ATP-binding protein: notes on a nanobody binder

The target is ATP-binding protein, possibly a single domain of it, and the binder is a nanobody. Residues are numbered sequentially along each chain.

Target sequence: MAERAAPVERQFGDMRVPVLVVTAGLPGSGKSTIAGIVAARLGAAVISVDPIEAAILRAGIDDDQPTGLAAYLVAETMSEHVLLAGHSVIVDAVNAVEPARLQWKALAERCGVKLRVIETVCSDEELHGERLSHRTGVIAAYAVEQSIEDYAEWTGSCASLPRVTLDTSRPLGENVNAAHAFLEG

Starting nanobody sequence: QVQLVESGGGLVQAGGSLRLSCAASGRVDSLMVQGWFRQAPGKEREIVGAIELFLGRTYYADSVRGRVTISRDYAQNTVYLQMNSLKPEDTAVYYCAAATSSAGPRLYRAENYDYWGQGTQVTVSS

Predicted starting complex, target first:
């Protein structure tokens, strides 16, 4: 009978051990662009927190509820399922502070996979401001209002997390090459 | 059962800066939001700003936007209020507050906070 019903598993059965990749960085810093490109190369699922929060809001849950926390918890649950099924995943999220960052360390440990953090920054303030204005228009389709984030330094328990920092004001090809080299190490 | 202790208040000249600290102890893992309020003589207590603790989202009253920054040291369970370009009208007792309910990012009402510090005086002279 049709062997083609199983080929997807055979294609991935020759692949490397799954990895948990998470982004970090302020809105407008280029996280989603980098996540999409890396996912295509890894064959990884992308789980973006902002659309999850937007769906929670669209379901009629008021934004005065912990919708951000709920979105991170849903993303964690989905990521665990993907990882335990043997597939890599990229979580696209801001990860501004220690509790959010340590969530993914705990998940990676629980699943027995490596964690890799791809942090993005945009050092060109004018470009960053333009990206924020454009994203606000595009993000309105998700019905999610972005607030000011307390984006913390990578210290304490977070300092040892494997992380690369990409400046998205630099050429995309340069950042993509750095991300791939980081993930292969 | 959470205790909040403010520090860092004092006398400062107009145009100056001051950093307030709020150390939390007790069942701090139950906290979802910490905020800063202030009360000037003869006025009602008003929000200065707040931070949602899991994601680090911050919110500020319009009267202080651009002049204050809230940050958190998760290792020490301490929230900071950095105030710059201080004006005489910023003179008030500043209170740290915390809540176990995450009633969203715009938690401007004092009635939504479960725990309060004793306050620290900030006096801005001209």
């Amino acid at each position: 009978m049709a062997e083609r019903a199983a080929p997807v598993e055979r294609q991935f059965g020759d692949m490397r051990v799954p990895v948990l990749v998470v982004t970090a960085g302020l809105p407008g810093s280029g996280k989603s662009t980098i996540a999409g490109i890396v996912a295509a190369r890894l064959g990884a699922a992308v789980i973006s927190v902002d659309p999850i929060e937007a769906a929670i809001l669209r379901a009629g849950i008021d934004d005065d509820q912990p919708t951000g926390l709920a979105a991170y918890l849903v993303a964690e649950t989905m990521s665990e399922h993907v990882l335990l099924a043997g597939h890599s995943v990229i979580v696209d999220a801001v990860n501004a502070v220690e509790p959010a960052r340590l969530q993914w360390k705990a998940l990676a440990e629980r699943c027995g996979v490596k964690l890799r953090v791809i942090e993005t920054v945009c050092s060109d303030e004018e470009l960053h401001g333009e990206r924020l204005s454009h994203r606000t228009g595009v993000i309105a389709a998700y019905a999610v209002e972005q607030s000011i984030e307390d984006y913390a330094e990578w210290t304490g328990s977070c300092a040892s997390l494997p992380r690369v920092t990409l400046d998205t004001s630099r050429p995309l090809g340069e950042n993509v090459n750095a991300a791939h080299a980081f993930l292969e190490g | 059962q959470v205790q909040l202790v403010e520090s860092g208040g004092g006398l400062v000249q107009a145009g100056g800066s001051l950093r307030l600290s709020c150390a939390a102890s007790g069942r701090v893992d139950s906290l979802m939001v910490q905020g800063w309020f202030r009360q000037a003589p003869g006025k009602e207590r008003e929000i200065v700003g707040a931070i949602e603790l899991f994601l680090g989202r911050t919110y500020y009253a319009d009267s202080v936007r651009g002049r204050v920054t809230i940050s958190r040291d998760y290792a020490q369970n301490t929230v900071y209020l950095q105030m710059n370009s201080l004006k005489p009208e910023d003179t008030a007792v500043y209170y740290c507050a915390a809540a176990t309910s995450s009633a969203g990012p715009r938690l401007y009402r004092a009635e939504n906070y479960d725990y309060w510090g004793q306050g620290t005086q900030v006096t801005v002279s001209s």

The structures and binding outcomes described here were all estimated by computer from predicted interfaces; none has been measured.

The first mutant changed Arg57 to Tyr in CDR2 of the starting design. Arg57 formed a salt bridge with the target's Glu53. The mutation was predicted to make the nanobody bind the target much worse, so Arg57 stayed. The model did not settle on a reliable pose for Tyr57, so no new contacts can be described. The likely reason is charge: tyrosine is neutral and cannot replace arginine's ionic partnership with a glutamate.

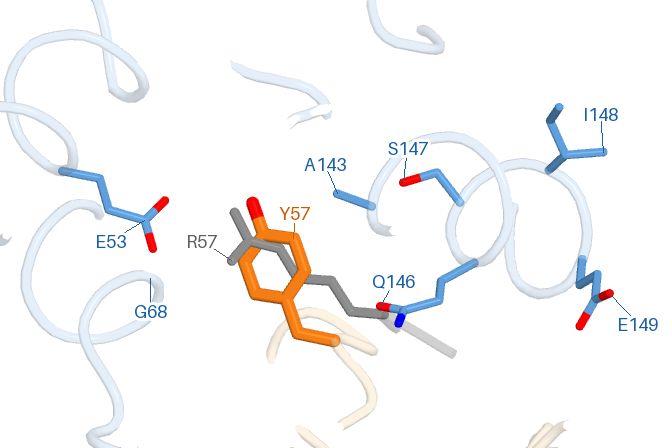
Close-up of Arg57 to Tyr, with the old side chain in gray, the new one in orange and target residues including Glu53, Gln146 and Glu149 in blue. Dashes in these pictures mark polar contacts in a single prediction; some don't hold up in repeat predictions, and the text doesn't count them.

The next mutant carried three mutations, again on the starting design: Leu55 to Trp in CDR2, and Ser102 to Phe and Gly104 to Tyr in CDR3. Leu55 rested against the target's Gly68 and Tyr72, Ser102 sat against its Pro66, and Gly104 came only lightly near its Asp64 and Gln65. Together, the mutations were expected to weaken affinity for the target severely, and none was kept. No trustworthy pose came out of the modelling. Three small or medium side chains had become large aromatic ones, which may simply have been too bulky, but the mutant cannot show which of them mattered.

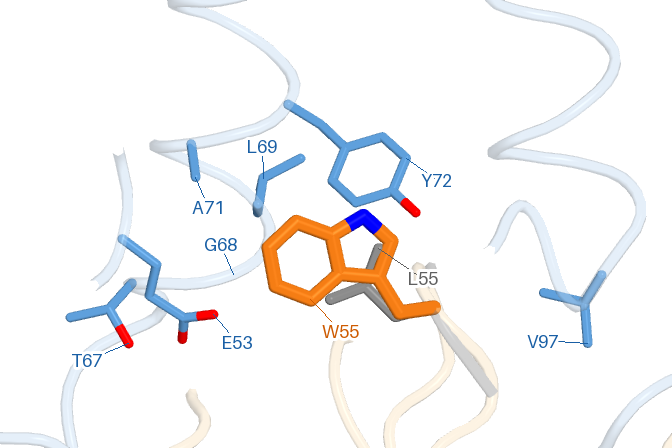
Close-up of Leu55 to Trp, the variant laid onto the earlier design's pose, with target residues including Glu53, Gly68, Leu69 and Tyr72.

Another triple mutant altered neighboring CDR2 positions: Leu55 to Val, Gly56 to Glu and Arg57 to Lys. Leu55 and Arg57 had the contacts already described, while Gly56 lay close to the target's Val97 and Asp150 with little real contact. Following these mutations, the nanobody was predicted to bind the target far more weakly, and the starting design remained the best so far. Once more there was no dependable pose to read. Glu56 would have put a negative charge near the target's Asp150, a plausible source of repulsion, though the other two mutations cannot be cleared.

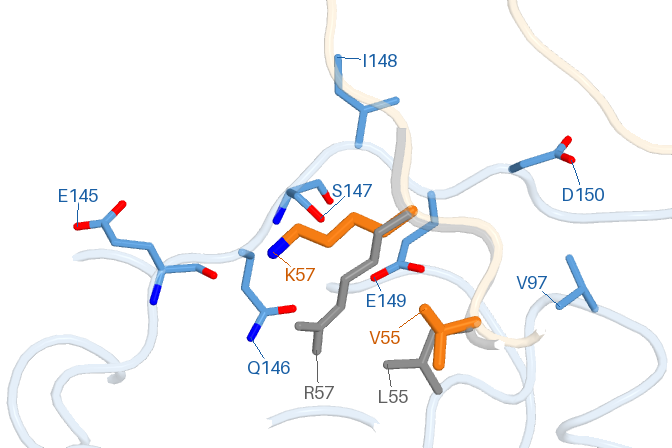
Close-up of Leu55 to Val and Arg57 to Lys, the variant laid onto the earlier design's pose, with target residues including Val97, Gln146 and Asp150.

A single mutation in CDR3 came next: Pro105 to Leu. Pro105 had no steady contact with the target. Relative to the best design so far, this mutation was predicted to strengthen the association with the target, and Leu105 was carried forward. The new leucine made only light contact with the target's Asp64, Gln65 and Pro66. More changed around it: the binder's Arg106 now formed a salt bridge with the target's Asp62, and its Arg57 also lay against Gln146. The gain may therefore owe more to these arginines than to Leu105's own touch.

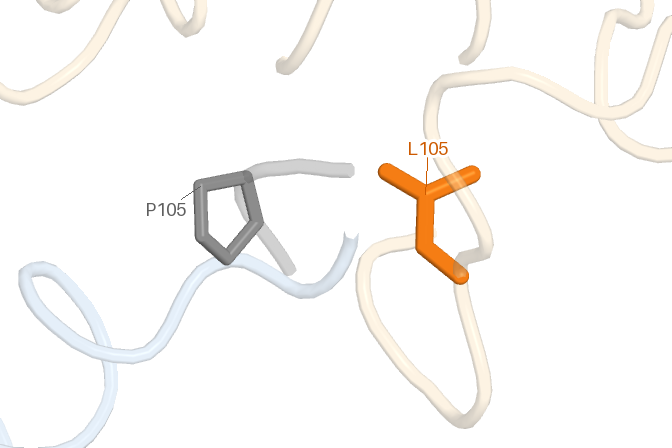
Close-up of Pro105 to Leu, the old binder laid onto the new pose, with no target residue close enough to be drawn.

Two mutations were then combined: Met32 to Ile in CDR1 and Tyr108 to Ser in CDR3. Met32 brushed the target's Leu69, and Tyr108 rested against its Asp64. The pair was predicted to make the nanobody bind the target better, and both mutations were kept. Ile32 had the same light touch on Leu69 as before, and Ser108 touched Asp64 less than the tyrosine had. Arg106 moved in against Asp64, perhaps because the smaller serine left it room. The two mutations were not tested separately, so the credit cannot be divided.

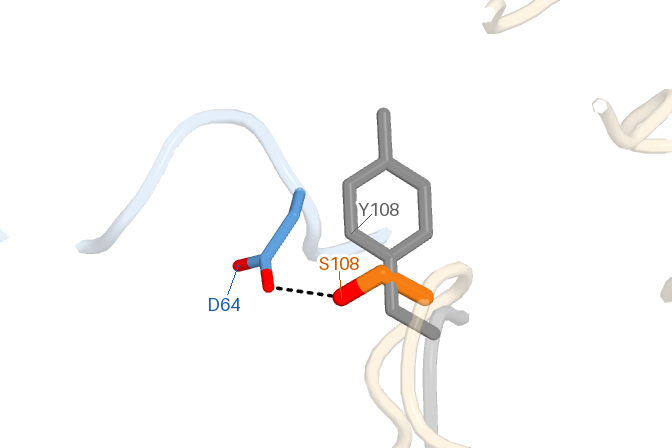
Close-up of Tyr108 to Ser, with the target's Asp64.

The following mutant changed Phe54 to Ile and Leu55 to Thr in CDR2, and Leu107 to Ile in CDR3. Phe54 lay against the target's Leu69, Tyr72, Pro99, Ala100 and Gln103, and was joined to Ala100 by a backbone hydrogen bond. Leu55 still rested on Gly68 and Tyr72, and Leu107 shared a backbone hydrogen bond with Asp64. By prediction, the three mutations left affinity for the target about as it was, and they were not adopted. Ile54 kept the backbone bond but touched only Leu69 and Pro99, and Thr55 kept only Tyr72. Arg106 lost a salt bridge with Asp64. In return, Ile107 lay against Asp64 and Gln65, and the binder's Glu52 side chain hydrogen-bonded to the backbone of Leu69. These losses and gains may have roughly balanced.

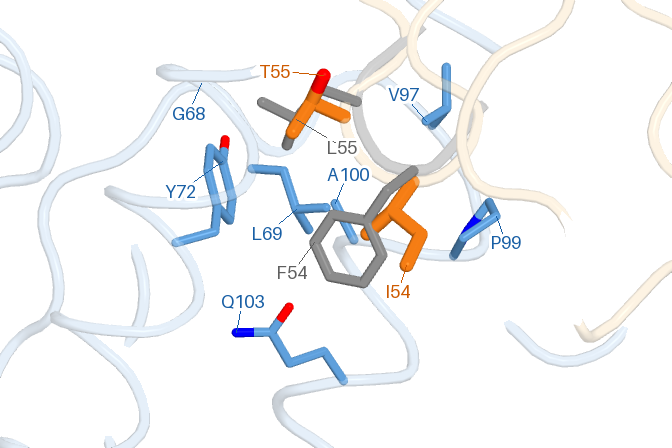
Close-up of Phe54 to Ile and Leu55 to Thr, with target residues including Leu69, Tyr72, Pro99, Ala100 and Gln103.

Next, Leu55 became Met and Gly56 became Pro. Leu55 held its place on Gly68 and Tyr72, and Gly56 was still only near Val97 and Asp150. Following this double mutation, the nanobody was predicted to bind the target much more weakly, and neither mutation was kept. Met55 preserved leucine's contacts, and Pro56 even gained contact with Ala96, Val97 and Asp150. The whole pose shifted, however, and Phe54 lost its backbone hydrogen bond with Ala100. Proline is far more rigid than glycine, which could explain the disturbance, although the two mutations were made together.

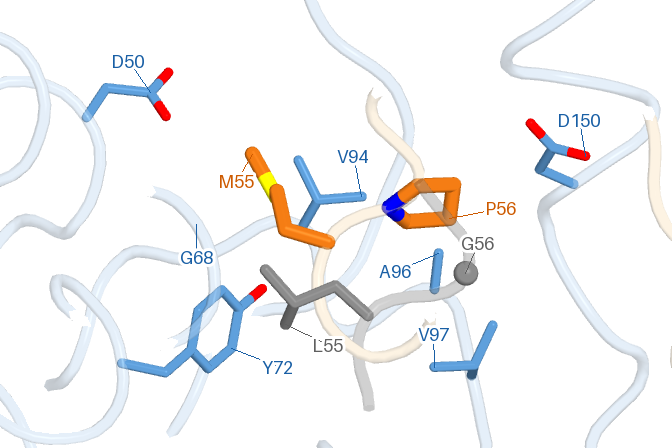
Close-up of Leu55 to Met and Gly56 to Pro, with target residues including Gly68, Tyr72, Ala96, Val97 and Asp150.

Phe54 was then changed alone, to Thr. Its contacts were the broad set around Leu69, Tyr72 and Pro99 described above. Relative to the best design so far, the mutation was not predicted to alter the association with the target appreciably, and Phe54 stayed. Thr54 retained the backbone hydrogen bond with Ala100 and contact with Leu69 and Pro99, but lost the rest. Glu52 and Leu55 both gained contact with Leu69, which may have made up for the smaller side chain.

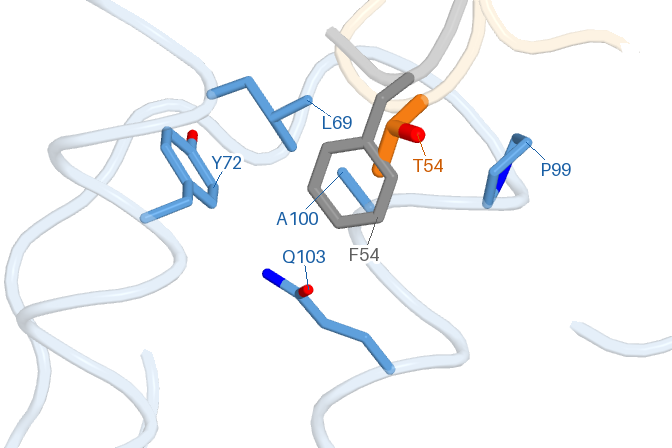
Close-up of Phe54 to Thr, with the target's Leu69, Tyr72, Pro99, Ala100 and Gln103.

Another mutant paired Phe54 to Leu with Leu107 to Ile, starting from the same contacts at both positions. Together, the mutations were predicted to make the nanobody bind the target better, and both were carried forward. Leu54 kept the backbone bond and most of phenylalanine's contacts, losing only Tyr72. Ile107 kept its backbone bond and also lay against Asp64 and Pro66, while the backbone of Ser108 hydrogen-bonded to Asp64. Arg106 gave up its salt bridge with Asp64. Leucine may suit this nonpolar patch because it fills much of the space without an aromatic ring, but the benefit belongs to the pair.

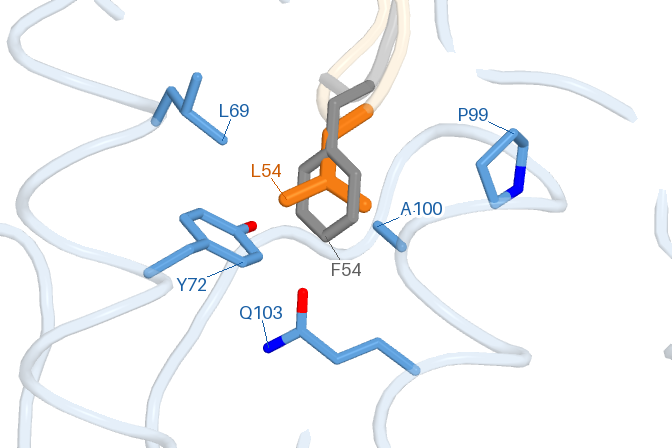
Close-up of Phe54 to Leu, with the target's Leu69, Tyr72, Pro99, Ala100 and Gln103.

Gly56 was next changed to Arg on its own. The glycine lay near the target's Val97, Gln146 and Asp150 without settling firmly on any of them. This mutation was predicted to weaken affinity for the target greatly, and Gly56 was retained. Arg56 did find partners, resting on Val97 and Asp150 and hydrogen-bonding through its side chain to the backbone of Asp150. But Leu54 lost its backbone hydrogen bond with Ala100, and Ile107 lost Pro66. The long side chain probably cost more in its surroundings than it gained.

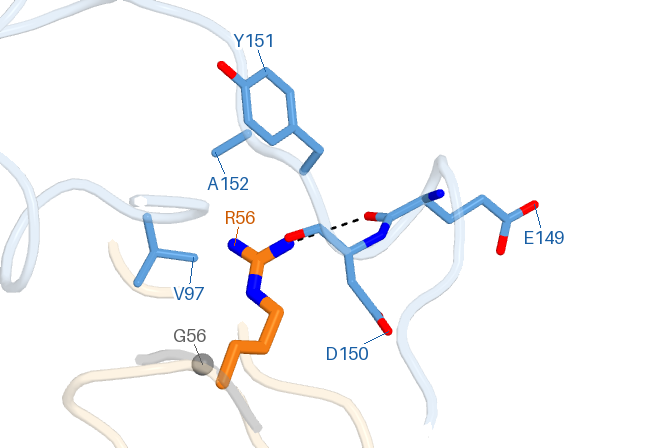
Close-up of Gly56 to Arg, with target residues including Val97, Glu149 and Asp150.

Attention returned to CDR3 with Leu105 to Asn. Leu105 made light contact with Asp64, Gln65 and Pro66. Following the mutation, the nanobody was predicted to bind the target much more weakly, so Leu105 remained. Asn105 touched the same three residues just as lightly. Nearby, Arg106 lost a hydrogen bond to Gln65, and Ile107 no longer rested on Asp64. Swapping a nonpolar side chain for a polar one may have hurt, but the contacts do not fully explain so large a drop.

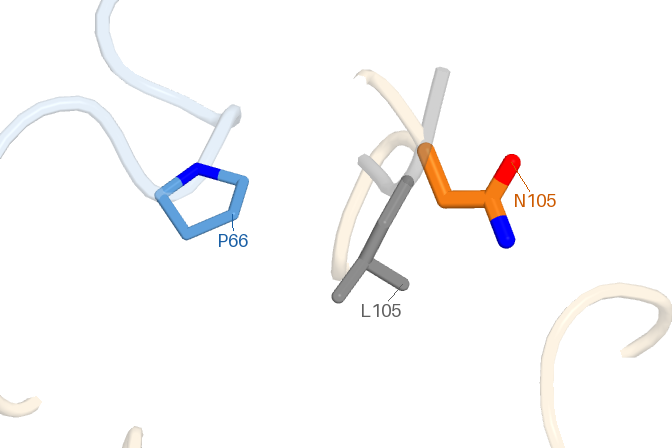
Close-up of Leu105 to Asn, with the target's Pro66.

A triple mutant followed: Leu54 to Trp, Arg57 to Phe and Leu105 to Trp. Leu54 was on its patch of Leu69, Pro99, Ala100 and Gln103, Arg57 was paired with Glu53 and lay against Gln146, and Leu105 had its usual light contacts. Relative to the best design so far, these mutations were predicted to weaken the association with the target drastically, and all were dropped. The model again gave no reliable pose. Losing the positive charge opposite Glu53 is a likely contributor, as phenylalanine cannot form a salt bridge, but the two tryptophans may also have done harm.

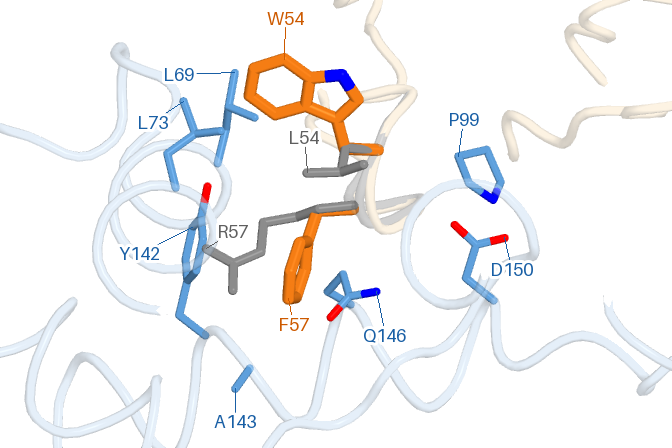
Close-up of Leu54 to Trp and Arg57 to Phe, the variant laid onto the earlier design's pose, with target residues including Leu69, Pro99, Tyr142 and Gln146.

Tyr59 to Trp, in CDR2, was then combined with Ile107 to Ala. Tyr59 lay loosely near Asp63, Gln65, Pro66 and Tyr142, while Ile107 had its backbone bond to Asp64 and rested on Asp64 and Pro66. The pair was predicted to make the nanobody bind the target far worse, and neither mutation was kept. No pose could be trusted here either. Alanine would give up much of isoleucine's nonpolar surface, one possible cause, but the effect of the bulkier tryptophan cannot be separated from it.

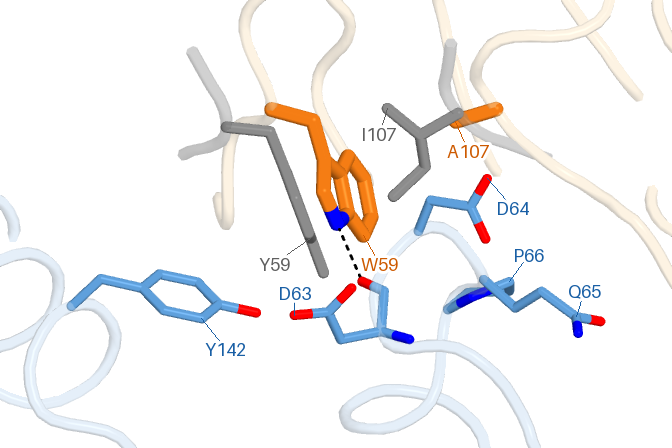
Close-up of Tyr59 to Trp and Ile107 to Ala, with the target's Asp63, Asp64, Gln65, Pro66 and Tyr142.

The next mutant changed three CDR3 residues: Thr100 to Gly, Ser102 to Arg and Asn112 to Asp. None had a steady contact with the target in the best design so far. The combination was predicted to improve affinity for the target, and all three mutations were carried forward. The new residues did not contact the target steadily either. Arg106 now lay against Asp62 but lost its contacts with Gln65, and Ile107 left Pro66. These contacts do not account for the improvement, and nothing shows which mutation was responsible.

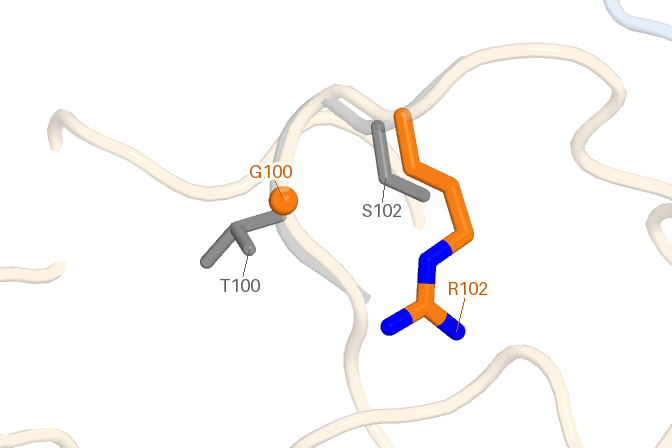
Close-up of Thr100 to Gly and Ser102 to Arg, with no target residue close enough to be drawn.

Gly56 was revisited with a change to Lys, the glycine still lying near Val97 and Asp150. Following this mutation, the nanobody was predicted to bind the target much more weakly, and Gly56 stayed. Lys56 rested on both neighbors, and Arg106 gained a salt bridge with Asp64. Yet Leu54 again lost its backbone bond with Ala100, Tyr74 in the framework lost Val97, and the backbone of Ser108 lost its hydrogen bond to Asp64. As with arginine, a positive charge near Asp150 did not make up for the disruption, which probably reflects the added bulk.

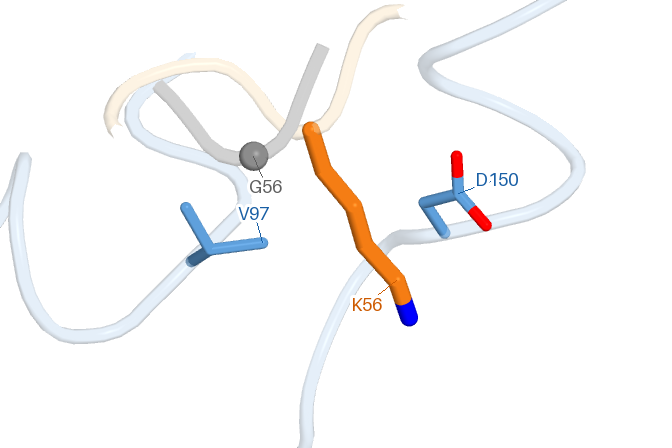
Close-up of Gly56 to Lys, with the target's Val97 and Asp150.

Another mutant combined Leu54 to Phe, Leu55 to Phe and Arg106 to Ser. Leu54 covered Leu69, Tyr72, Pro99, Ala100 and Gln103, Leu55 rested on Gly68 and Tyr72, and Arg106 formed a salt bridge with Asp62. Relative to the best design so far, the mutations were predicted to weaken the association with the target severely, and none was adopted. Phe54 kept the backbone bond but touched only Leu69 and Pro99, while Phe55 matched leucine's contacts. Ser106 hydrogen-bonded to Asp64, but being uncharged it could not replace the salt bridge. That loss is a reasonable suspect, not an isolated cause.

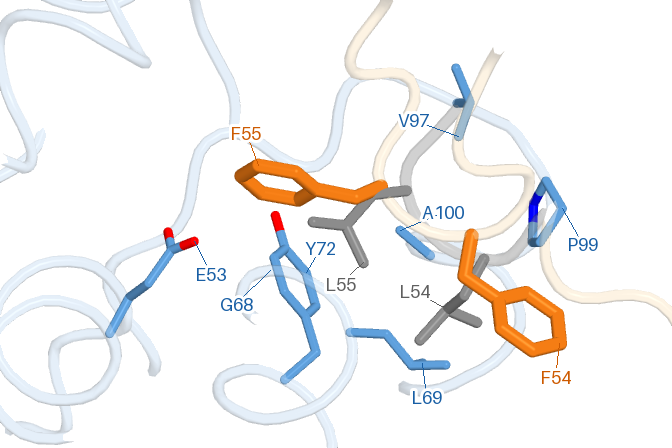
Close-up of Leu54 to Phe and Leu55 to Phe, with target residues including Gly68, Leu69, Tyr72, Pro99 and Ala100.

Leu55 to Ile was paired with Ile107 to Thr. Leu55 had its familiar place on Gly68 and Tyr72, and Ile107 held Asp64 through both its backbone and its side chain. The two mutations were predicted to make the nanobody bind the target worse, and both were left out. Ile55 kept leucine's contacts. Thr107 kept the backbone bond and added a side-chain hydrogen bond to the backbone of Asp64, but lost isoleucine's packing there. Arg106 turned to Asp64 and Gln65, while Ser108 lost its backbone hydrogen bond. The more polar threonine may fit less well, though the contacts leave the matter open.

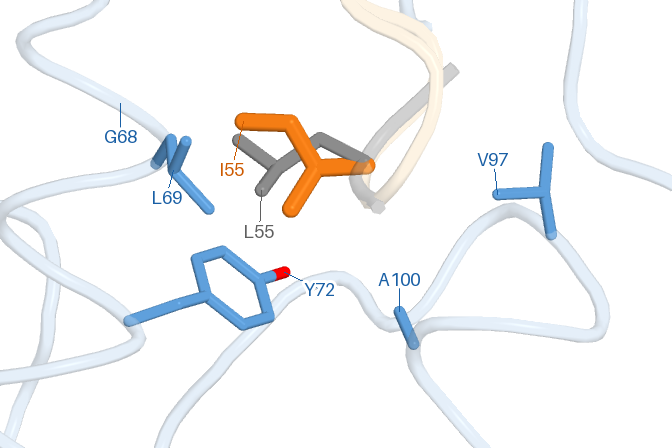
Close-up of Leu55 to Ile, with target residues including Gly68, Leu69, Tyr72, Val97 and Ala100.

The best design overall was the mutant that added Gly100, Arg102 and Asp112. It also carried Ile32, Leu54, Leu105, Ile107 and Ser108, and was predicted to bind far better than the starting nanobody.

Final nanobody sequence: QVQLVESGGGLVQAGGSLRLSCAASGRVDSLIVQGWFRQAPGKEREIVGAIELLLGRTYYADSVRGRVTISRDYAQNTVYLQMNSLKPEDTAVYYCAAAGSRAGLRISRAEDYDYWGQGTQVTVSS

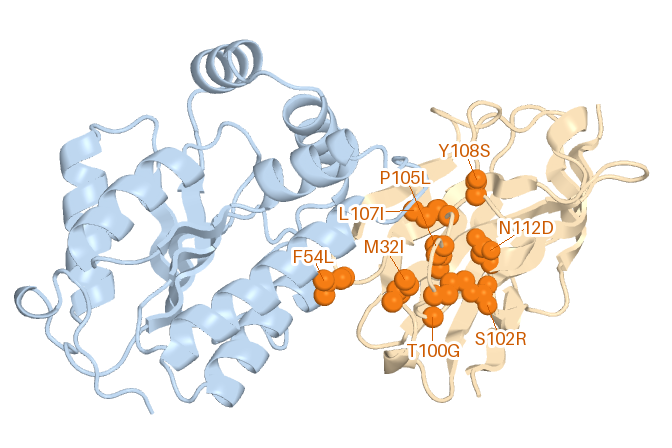
The whole final complex, with the target in pale blue, the binder in pale orange and the side chains that differ from the start as orange spheres.

For this target, the predictions favor a CDR2 with nonpolar side chains at 54 and 55, a glycine at 56 and an arginine at 57. Position 54 faces Leu69, Pro99 and Ala100. Leucine was in the best design, but threonine alone matched phenylalanine, so the side chain there is somewhat flexible. Leucine at 55 sits on Gly68 and Tyr72, and no replacement was adopted, though each was tested alongside other mutations. At 56, arginine and lysine each failed alone, and glutamate and proline failed in combinations, so side chains there are best avoided. Arg57 pairs with Glu53, and its loss to tyrosine alone was costly.

In CDR3, the predictions favor leucine at 105, where proline and asparagine both did worse in single comparisons. They also favor keeping Arg106 for the acidic stretch around Asp62 and Asp64, and a nonpolar isoleucine at 107 beside Asp64. Support for these two is weaker, because every mutation there came with others. Serine at 108 and the changes at 100, 102 and 112 belong to improved combinations, but their separate effects remain unknown.